# Stepwise mutation of an antibody Fv against stage V sporulation protein S

Target, stage V sporulation protein S from Chloroflexota: MDVIRVASQSDAHALAGAIAAAIRAHLQAEVQAVGPMAVNQASKAIIIAQDCLARDNLRIYCIPRFQQIEIDKEARTAIGFEVAFVEISDENRPNPNGSTP

Starting Fv, with heavy (HC) and light (LC) chains each numbered sequentially: VH: EVQLVESGGGLVQPGGSLRLSCATSGFTFSSYTMSWVRQPPGKALEWLGFIGSKGLEGTTEYSASVKGRFSISRDNSQSILYLQMNTLRAEDSATYYCARFKNSYRAFDYWGQGTSVTVSS VL: DIVMTQSPSSLAVSAGEKVTMSCKSSQSIYSSLLIHDYLAWYQQKPGQSPKLLIYWASKRYSGVPDRFTGSGSGTDFTLTINGVQAEDLAVYYCKQHRSGFTFGGGTKLELK

Here is the predicted structure of the unmutated complex.
């Protein structure tokens, strides 16, 4: 399972597609961003991925954490996001033809 | 209560095809990733593949052992999971289970009772 | 692919004894992001379907008795049954979900 690495100039819509694809293929996604601009793009991408997935009976969530990584043999601090989901139960939705369960 | 009931197993010749069904009830089927797992007599469990929920656009993934020969599909309106098995071999003889995947546990929380498939000449 | 190796393949114990069984992965299934291991344990009693016992290496599924304990991290995991009962006669499988899903070969528990 590959980590989705986010750059400061990454396109949030393209990242959202990668996140959604990872969730479909691996049932989760790992996203990593270094610096405030990359974190902004990662956050936007996760929001857009929710819109791509949420109408279809699931709710994504993420857990951010600090990570120590190495870039060009230098230690750097990144923010990692575990992007996962829970199933939405249909019994919590209004039935268009009837009463609540 | 959650129920998963497999059917469609039987005796089939090598090279043949068979389609298994898993009828489900007691939960919102379209919201769950579903999986097939098999177990040869007296042997270990083997995961075969999954099909994503409606929210995952029904994306399928397969184990290397069956990729290209087996196909998983689902009918969300009838709450039925399917396994199409083609080019069957003797080593495909097993009990076949359907299982519900619960992503918050990343585990199979409900299993059917299984249906038996025997591939022999 | 991640290979899961269980040992022993079988063991026999007397009721009330403590039992441990091992599950080893060919590569780490720990997530430092989640602070979790991608491991579950299943129990399959004779003639029955598997049932979930333990998820996230150490979390008991609903209704699982306290005598069942999952432990370990990374590549080495243990299922412990503290005070084996007759109803615990089963084959126990570990399964990883870090990359695809892979079951171990199982450990069969018998009572003397």
């Amino acid at each position: 399972m590959d980590v989705i690495r986010v750059a400061s100039q990454s396109d949030a819509h393209a990242l959202a597609g990668a996140i959604a694809a990872a969730i479909r293929a691996h049932l989760q996604a790992e996203v990593q961003a270094v610096g405030p601009m990359a974190v902004n793009q990662a956050s936007k991408a996760i929001i857009i991925a929710q819109d791509c997935l949420a109408r279809d009976n699931l709710r994504i969530y993420c857990i951010p954490r600090f990570q120590q990584i190495e870039i060009d043999k230098e230690a750097r601090t990144a923010i990692g996001f575990e992007v996962a989901f829970v199933e939405i139960s249909d019994e919590n939705r209004p039935n268009p033809n009837g009463s609540t369960p | 209560e959650v129920q998963l009931v497999e059917s469609g197993g039987g005796l089939v010749q090598p090279g043949g095809s068979l389609r298994l069904s898993c009828a489900t009830s007691g939960f919102t089927f379209s919201s769950y990733t579903m999986s097939w797992v098999r177990q040869p007599p007296g042997k270990a469990l083997e995961w075969l593949g999954f099909i994503g929920s409606k929210g995952l656009e029904g994306t399928t993934e397969y184990s290397a052992s069956v990729k290209g020969r087996f196909s998983i599909s689902r009918d969300n309106s009838q709450s039925i999971l399917y396994l199409q098995m083609n080019t069957l071999r003797a080593e495909d003889s097993a009990t076949y289970y359907c299982a519900r995947f619960k992503n918050s546990y990343r585990a199979f929380d409900y299993w059917g009772q299984g249906t038996s498939v025997t591939v022999s000449s | 692919d991640i290979v899961m190796t269980q040992s022993p393949s079988s063991l026999a114990v007397s009721a009330g004894e403590k039992v441990t069984m091992s599950c080893k992965s060919s590569q780490s299934i720990y997530s430092s992001l989640l602070i979790h291991d991608y491991l579950a344990w299943y129990q399959q009693k004779p003639g029955q379907s598997p049932k979930l016992l333990i998820y996230w290496a150490s979390k008991r599924y609903s209704g699982v008795p306290d005598r069942f304990t999952g432990s370990g991290s990374g590549t080495d995991f243990t299922l412990t049954i503290n005070g084996v009962q007759a109803e615990d006669l089963a084959v126990y499988y570990c399964k990883q979900h870090r990359s695809g899903f892979t079951f171990g070969g199982g450990t069969k528990l018998e009572l003397k």

All structures and changes in binding described here were predicted by computation, not measured.

## 1. LC S31N

Once LC S31N was made, the Fv was predicted to grip the target about as tightly as the starting design, which remained the working design. In CDR-L1, serine had only grazed target E30, and asparagine likewise grazed target Q28 and E82. One marginal polar contact apparently replaced another.

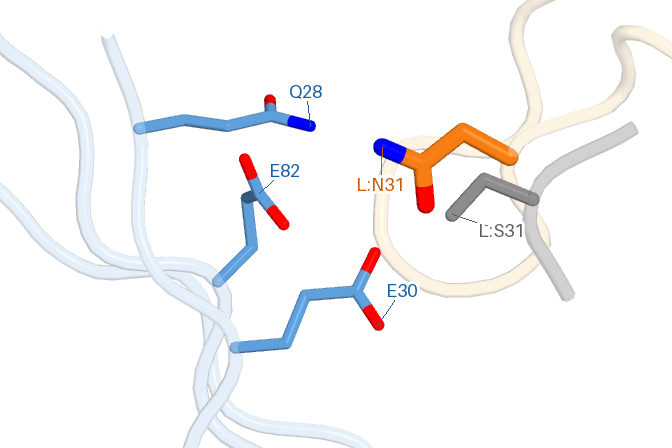
LC S31N with target Q28, E30 and E82, showing the old side chain in gray, the new one in orange and target residues in blue. Each close-up shows one of several predicted models, with close polar atoms joined by dashes; the text follows the consensus of the predictions, so the two can differ.

## 2. HC N103R

Grafting HC N103R onto the working design greatly loosened its predicted grip. The CDR-H3 asparagine had packed against target F85 and hydrogen-bonded to its backbone, while its own backbone bonded to target E87. The variant could not be placed reliably, but arginine was plausibly too long to preserve this arrangement.

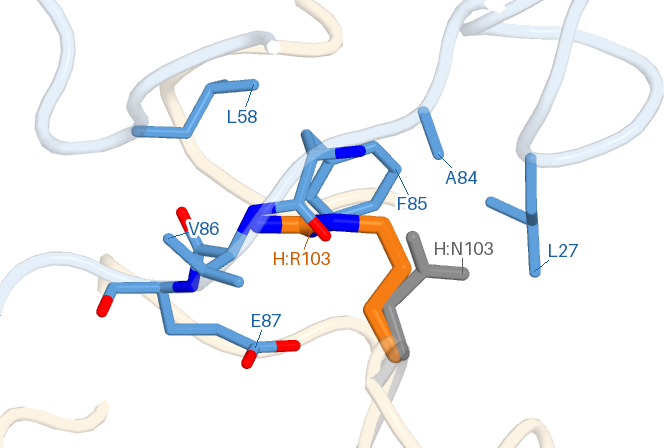
HC N103R laid onto the earlier design's pose, with target L27, F85 and E87.

## 3. HC G55T

HC G55T lowered the computed affinity. This CDR-H2 glycine had formed a backbone-to-backbone hydrogen bond with target D56. The variant's binding mode was uncertain, although a β-branched residue may have disfavored a loop shape accessible to glycine.

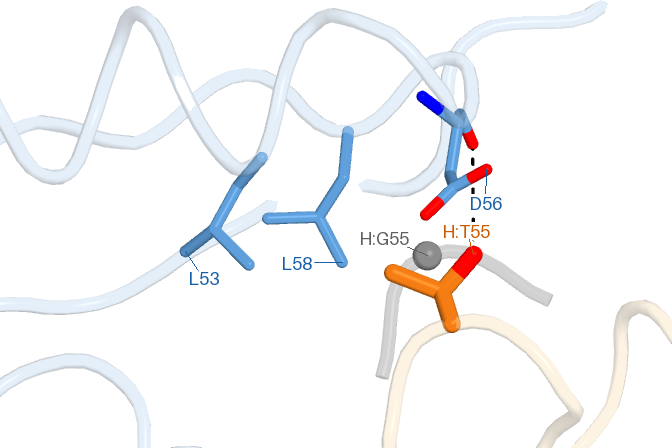
HC G55T with target L53, D56 and L58.

## 4. LC L33W

LC L33W was expected to leave binding about unchanged and was not kept. The CDR-L1 leucine had lain against target E30, R65, G80, F81 and E82, with a backbone hydrogen bond to R65. Tryptophan retained only the packing with R65, G80 and E82. New hydrogen bonds from LC S31 and LC Y38 to target E82 may have offset the losses.

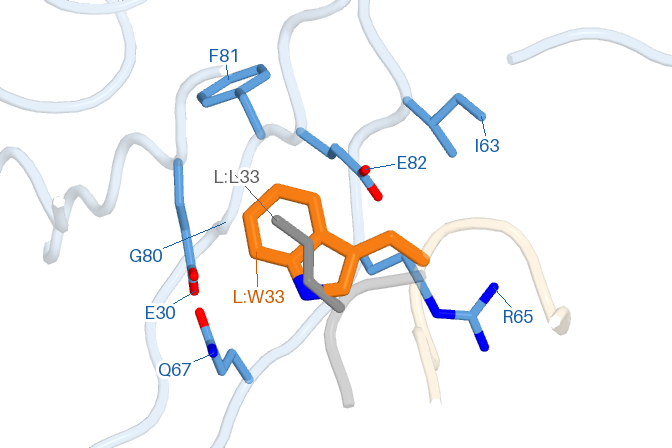
LC L33W with target E30, R65, G80, F81 and E82.

## 5. HC T33I

With HC T33I, predicted affinity was neither raised nor lowered appreciably, and threonine was retained. Both side chains contacted target L27 from CDR-H1. The pose shifted, adding light-chain hydrogen bonds to target E82 and removing heavy-chain contacts with target D56 and E87, an apparently even trade.

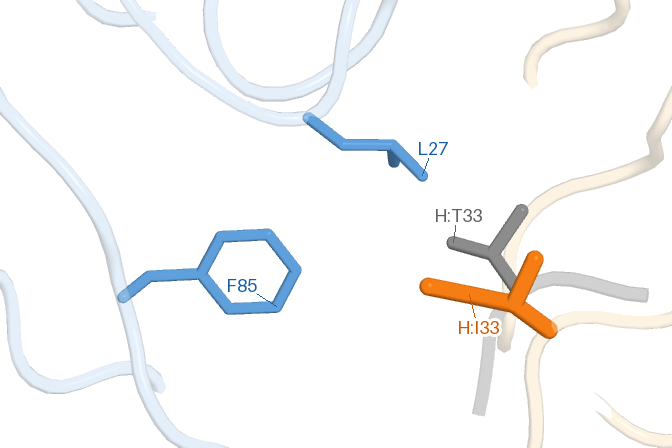
HC T33I with target L27 and F85.

## 6. HC L56H

Once HC L56H was made, the Fv was predicted to hold the target more loosely than the working design did. The CDR-H2 leucine had nestled among target I23, R24, L58 and F85. No dependable pose emerged for histidine, whose polar ring probably suited this largely hydrophobic patch less well.

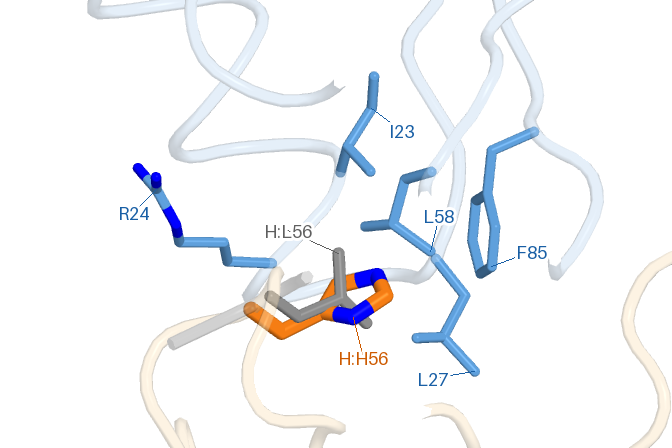
HC L56H with target I23, R24, L58 and F85.

## 7. LC L33R

Introducing LC L33R loosened the modelled grip, and the new contacts could not be assigned with confidence. Because tryptophan had been tolerated here, size alone was an unlikely cause. A positive charge beside target R65, where leucine had packed, was a more plausible one.

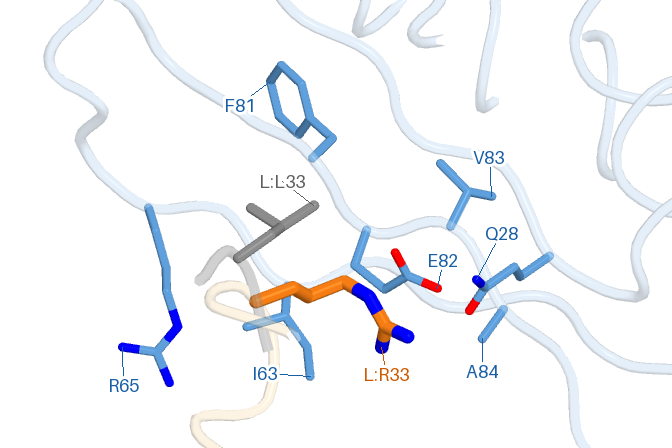
LC L33R laid onto the earlier design's pose, with target I63, R65, F81 and E82.

## 8. HC T59Y

The effect of HC T59Y was to lower predicted affinity. The CDR-H2 threonine had rested against target R24, the salt-bridge partner of HC E57. A large ring may have crowded that pairing, but the variant's pose was too uncertain to show this.

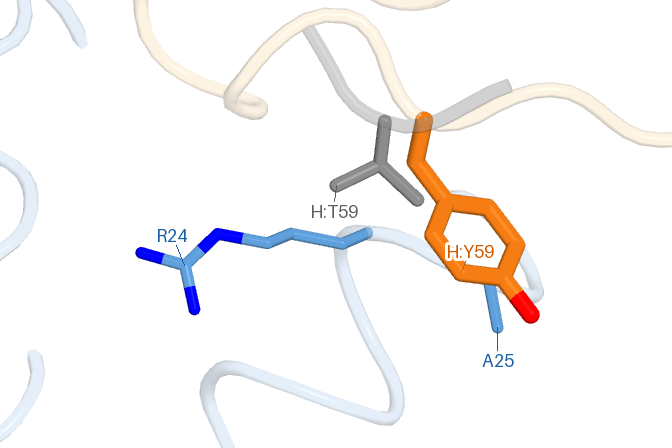
HC T59Y with target R24 and A25.

## 9. LC F101T

LC F101T was predicted to weaken binding. The CDR-L3 phenylalanine had only brushed target L27, and the variant had no reliable pose, so the contacts did not explain the result. The ring may have supported neighboring loops.

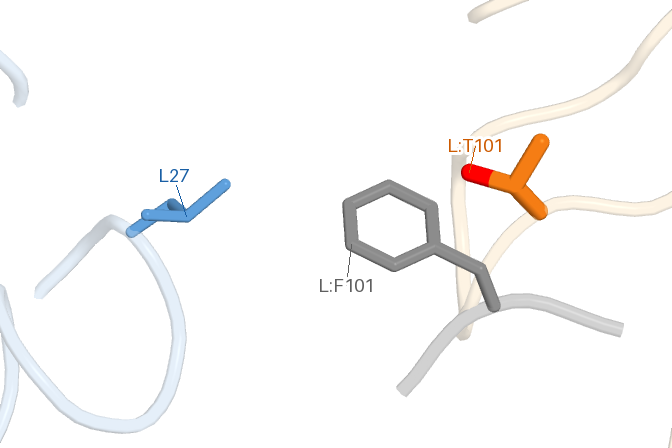
LC F101T with target L27.

## 10. LC H97M

With LC H97M, predicted affinity rose far above that of the working design, and the mutation was carried forward. Histidine had made no consistent target contact from CDR-L3, whereas methionine reached target L27. Its flexible, nonpolar side chain probably extended the enclosure formed around that leucine by HC T33, HC F50 and HC F101.

CDR-L1 contacts also rearranged. LC S31 gained a hydrogen bond to target E30, LC L34 met target Q28, and LC L33 exchanged target F81 and E82 for V3. The bond between HC G55 and target D56 was lost.

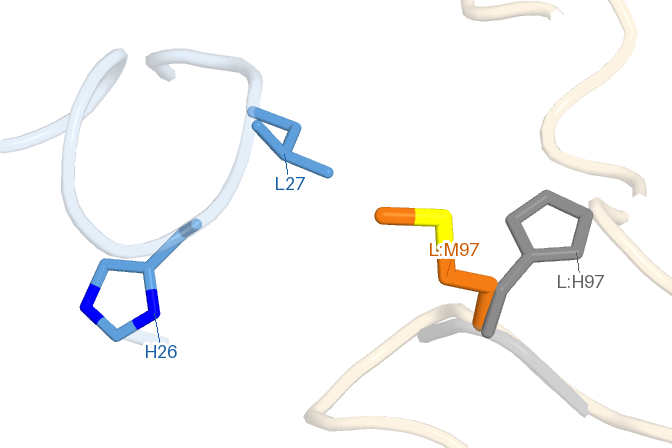
LC H97M with target H26 and L27.

## 11. LC Y38M

Once LC Y38M was made, the modelled grip was far looser than that of the new working design. There, the CDR-L1 tyrosine had both packed against and hydrogen-bonded to target E82. Methionine, lacking the ring and hydroxyl, made no stable target contact. The pose shifted and CDR-H1 lost contacts with target I88, S89 and D90, suggesting that tyrosine helped to orient the Fv.

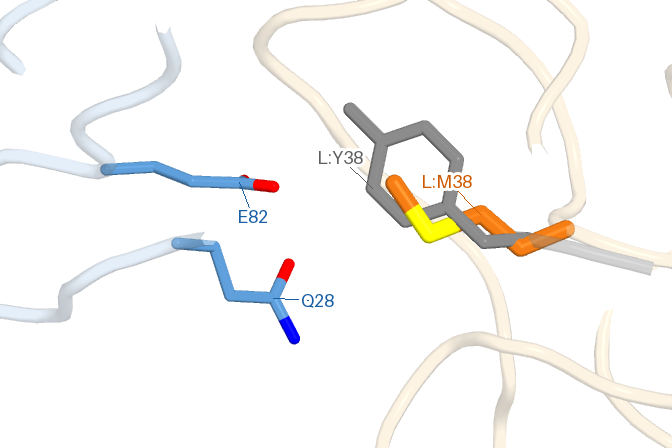
LC Y38M with target Q28 and E82.

## 12. HC N103T

Grafting HC N103T onto the working design sharply weakened its predicted grip. By this stage the asparagine hydrogen-bonded to the backbones of both target L27 and F85. The threonine variant could not be positioned confidently. Its failure, alongside that of arginine, suggested a need for asparagine's particular reach and its amide, which can both donate and accept hydrogen bonds.

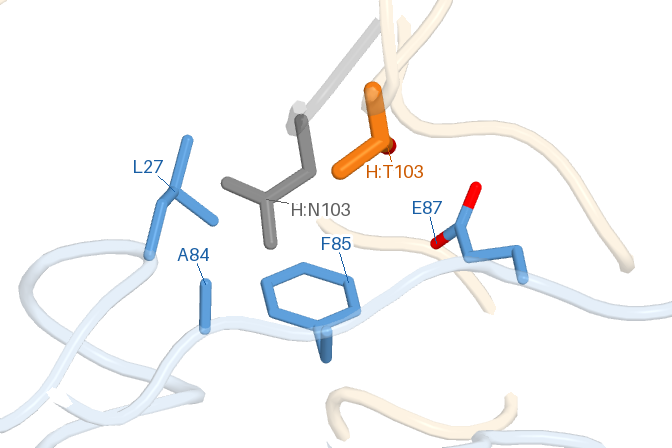
HC N103T with target L27, A84, F85 and E87.

## 13. LC M97Y

LC M97Y greatly lowered the computed affinity. Methionine's packing with target L27 disappeared, and tyrosine found no lasting replacement. The salt bridge from HC K102 to target E87 was also lost. Like the original histidine, tyrosine has a rigid ring that perhaps could not follow methionine's path to the leucine.

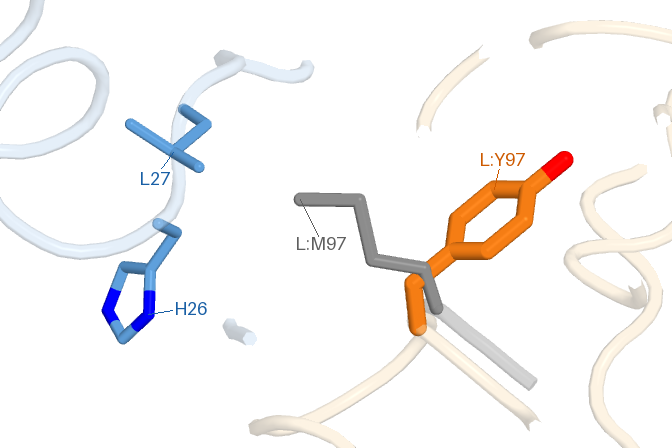
LC M97Y with target H26 and L27.

## 14. HC F27R

HC F27R was expected to weaken binding. The CDR-H1 phenylalanine had scarcely reached target E91, while arginine packed against target D90. However, HC T28 lost its hydrogen bond to the D90 backbone, and HC K102 lost its salt bridge to target E87. Phenylalanine here often supports the fold of CDR-H1, which may have mattered more than the added contact.

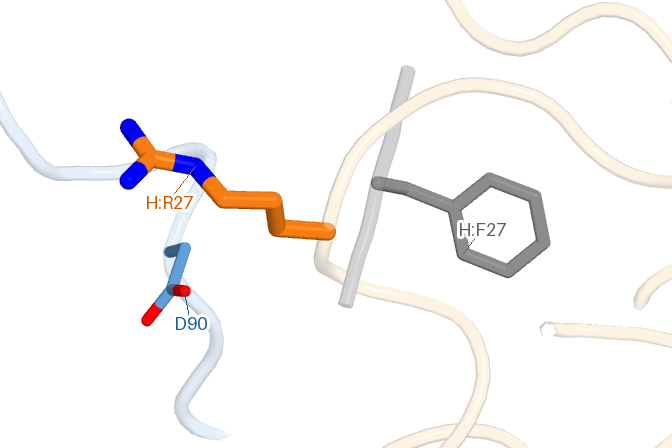
HC F27R with target D90, the old binder laid onto the new pose.

## 15. LC R98K

Relative to the working design, LC R98K lowered predicted affinity by a large margin. The CDR-L3 arginine had formed a salt bridge with target E30, whereas lysine made only a hydrogen bond from its backbone to target Q28. Heavy-chain bonds to target E87, I88 and D90 were lost as well. Positive charge alone appeared insufficient without arginine's longer reach and forked guanidinium group.

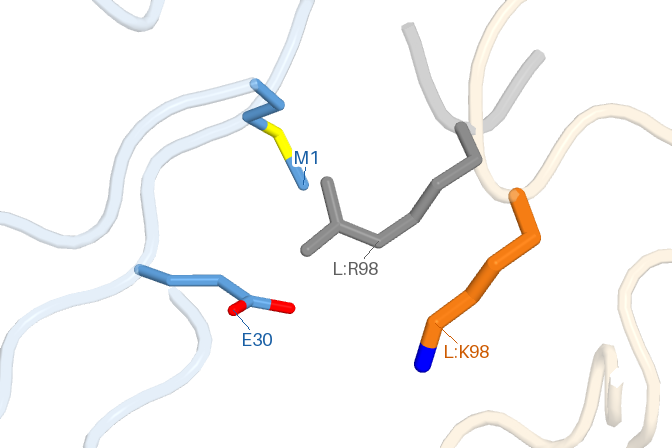
LC R98K with target M1 and E30.

## 16. LC S32A

Once LC S32A was made, the Fv was predicted to grip more loosely. The CDR-L1 serine had hydrogen-bonded to target Q67 and, through its backbone, to target R65. Alanine instead bonded through its backbone to target E82. Removing the hydroxyl probably released a tether that positioned the loop.

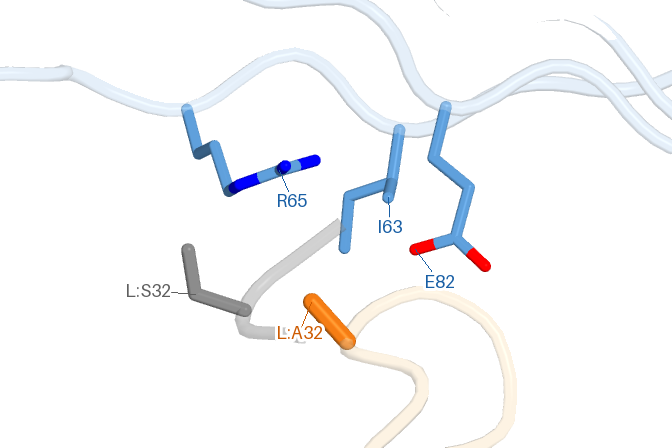
LC S32A with target I63, R65 and E82, the old binder laid onto the new pose.

## 17. HC S104T

Adding HC S104T improved the predicted grip, and the mutation joined the working design. The CDR-H3 serine had only skimmed target Y61 and F85, whereas threonine packed against Y61. Its extra methyl group plausibly filled a small gap while preserving a hydroxyl. The gain came despite loss of the hydrogen bond from HC T28 to the target D90 backbone.

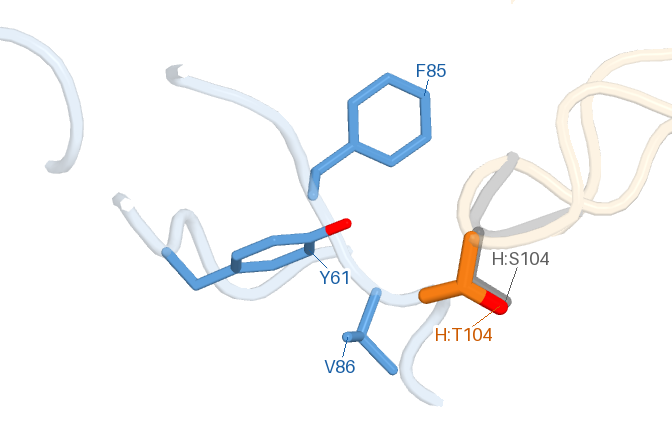
HC S104T with target Y61, F85 and V86.

## 18. LC R98Y

LC R98Y caused a large drop in computed affinity and was not kept. Neutral tyrosine could not replace the salt bridge to target E30 and made only glancing contact with target M1. HC T33 also lost its packing with target L27, and HC K102 its salt bridge to target E87. Together with the lysine result, this suggested that both charge and geometry mattered.

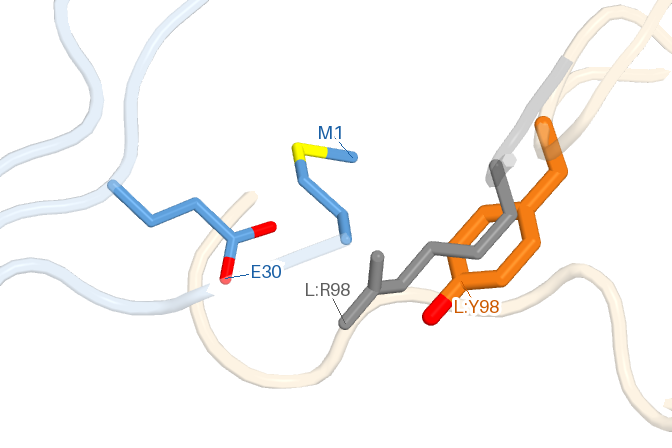
LC R98Y with target M1 and E30.

## Final design and target preferences

The best design was LC H97M + HC S104T. It was predicted to bind far better than the starting Fv, with moderate confidence in the modelled interface.

Final sequence: VH: EVQLVESGGGLVQPGGSLRLSCATSGFTFSSYTMSWVRQPPGKALEWLGFIGSKGLEGTTEYSASVKGRFSISRDNSQSILYLQMNTLRAEDSATYYCARFKNTYRAFDYWGQGTSVTVSS VL: DIVMTQSPSSLAVSAGEKVTMSCKSSQSIYSSLLIHDYLAWYQQKPGQSPKLLIYWASKRYSGVPDRFTGSGSGTDFTLTINGVQAEDLAVYYCKQMRSGFTFGGGTKLELK

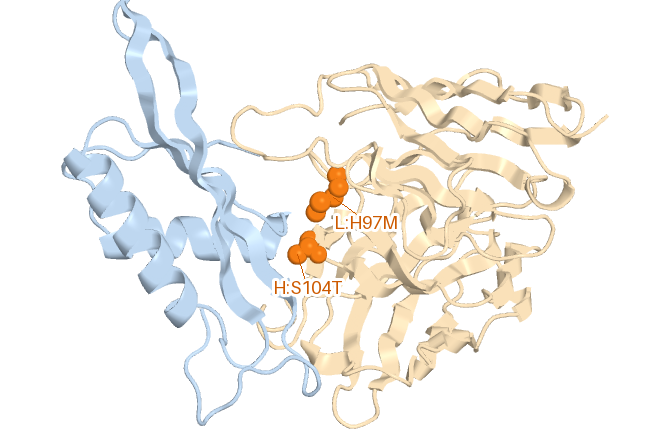
The final complex, with the target in pale blue, the binder in pale orange and the side chains of LC H97M + HC S104T as orange spheres.

The predictions favored a largely nonpolar enclosure around target L27, with flexible LC M97 joining HC T33, HC F50, HC F101 and LC F101. They also favored leucine at HC 56 against target L58 and F85, and threonine at HC 104 against target Y61.

The preferred polar contacts were specific: asparagine at HC 103 for the target L27 and F85 backbones, arginine at LC 98 for target E30, tyrosine at LC 38 for target E82, and serine at LC 32 for target Q67. LC 31, LC 33 and HC 33 each tolerated a substitution in the starting design, without predicted benefit.

The predictions argued against histidine or tyrosine at LC 97, a polar ring at HC 56, positive charge at LC 33, added bulk at HC 55 or HC 59, and even the conservative change to lysine at LC 98. They also favored keeping HC F27 and LC F101, although both had made little target contact when mutated.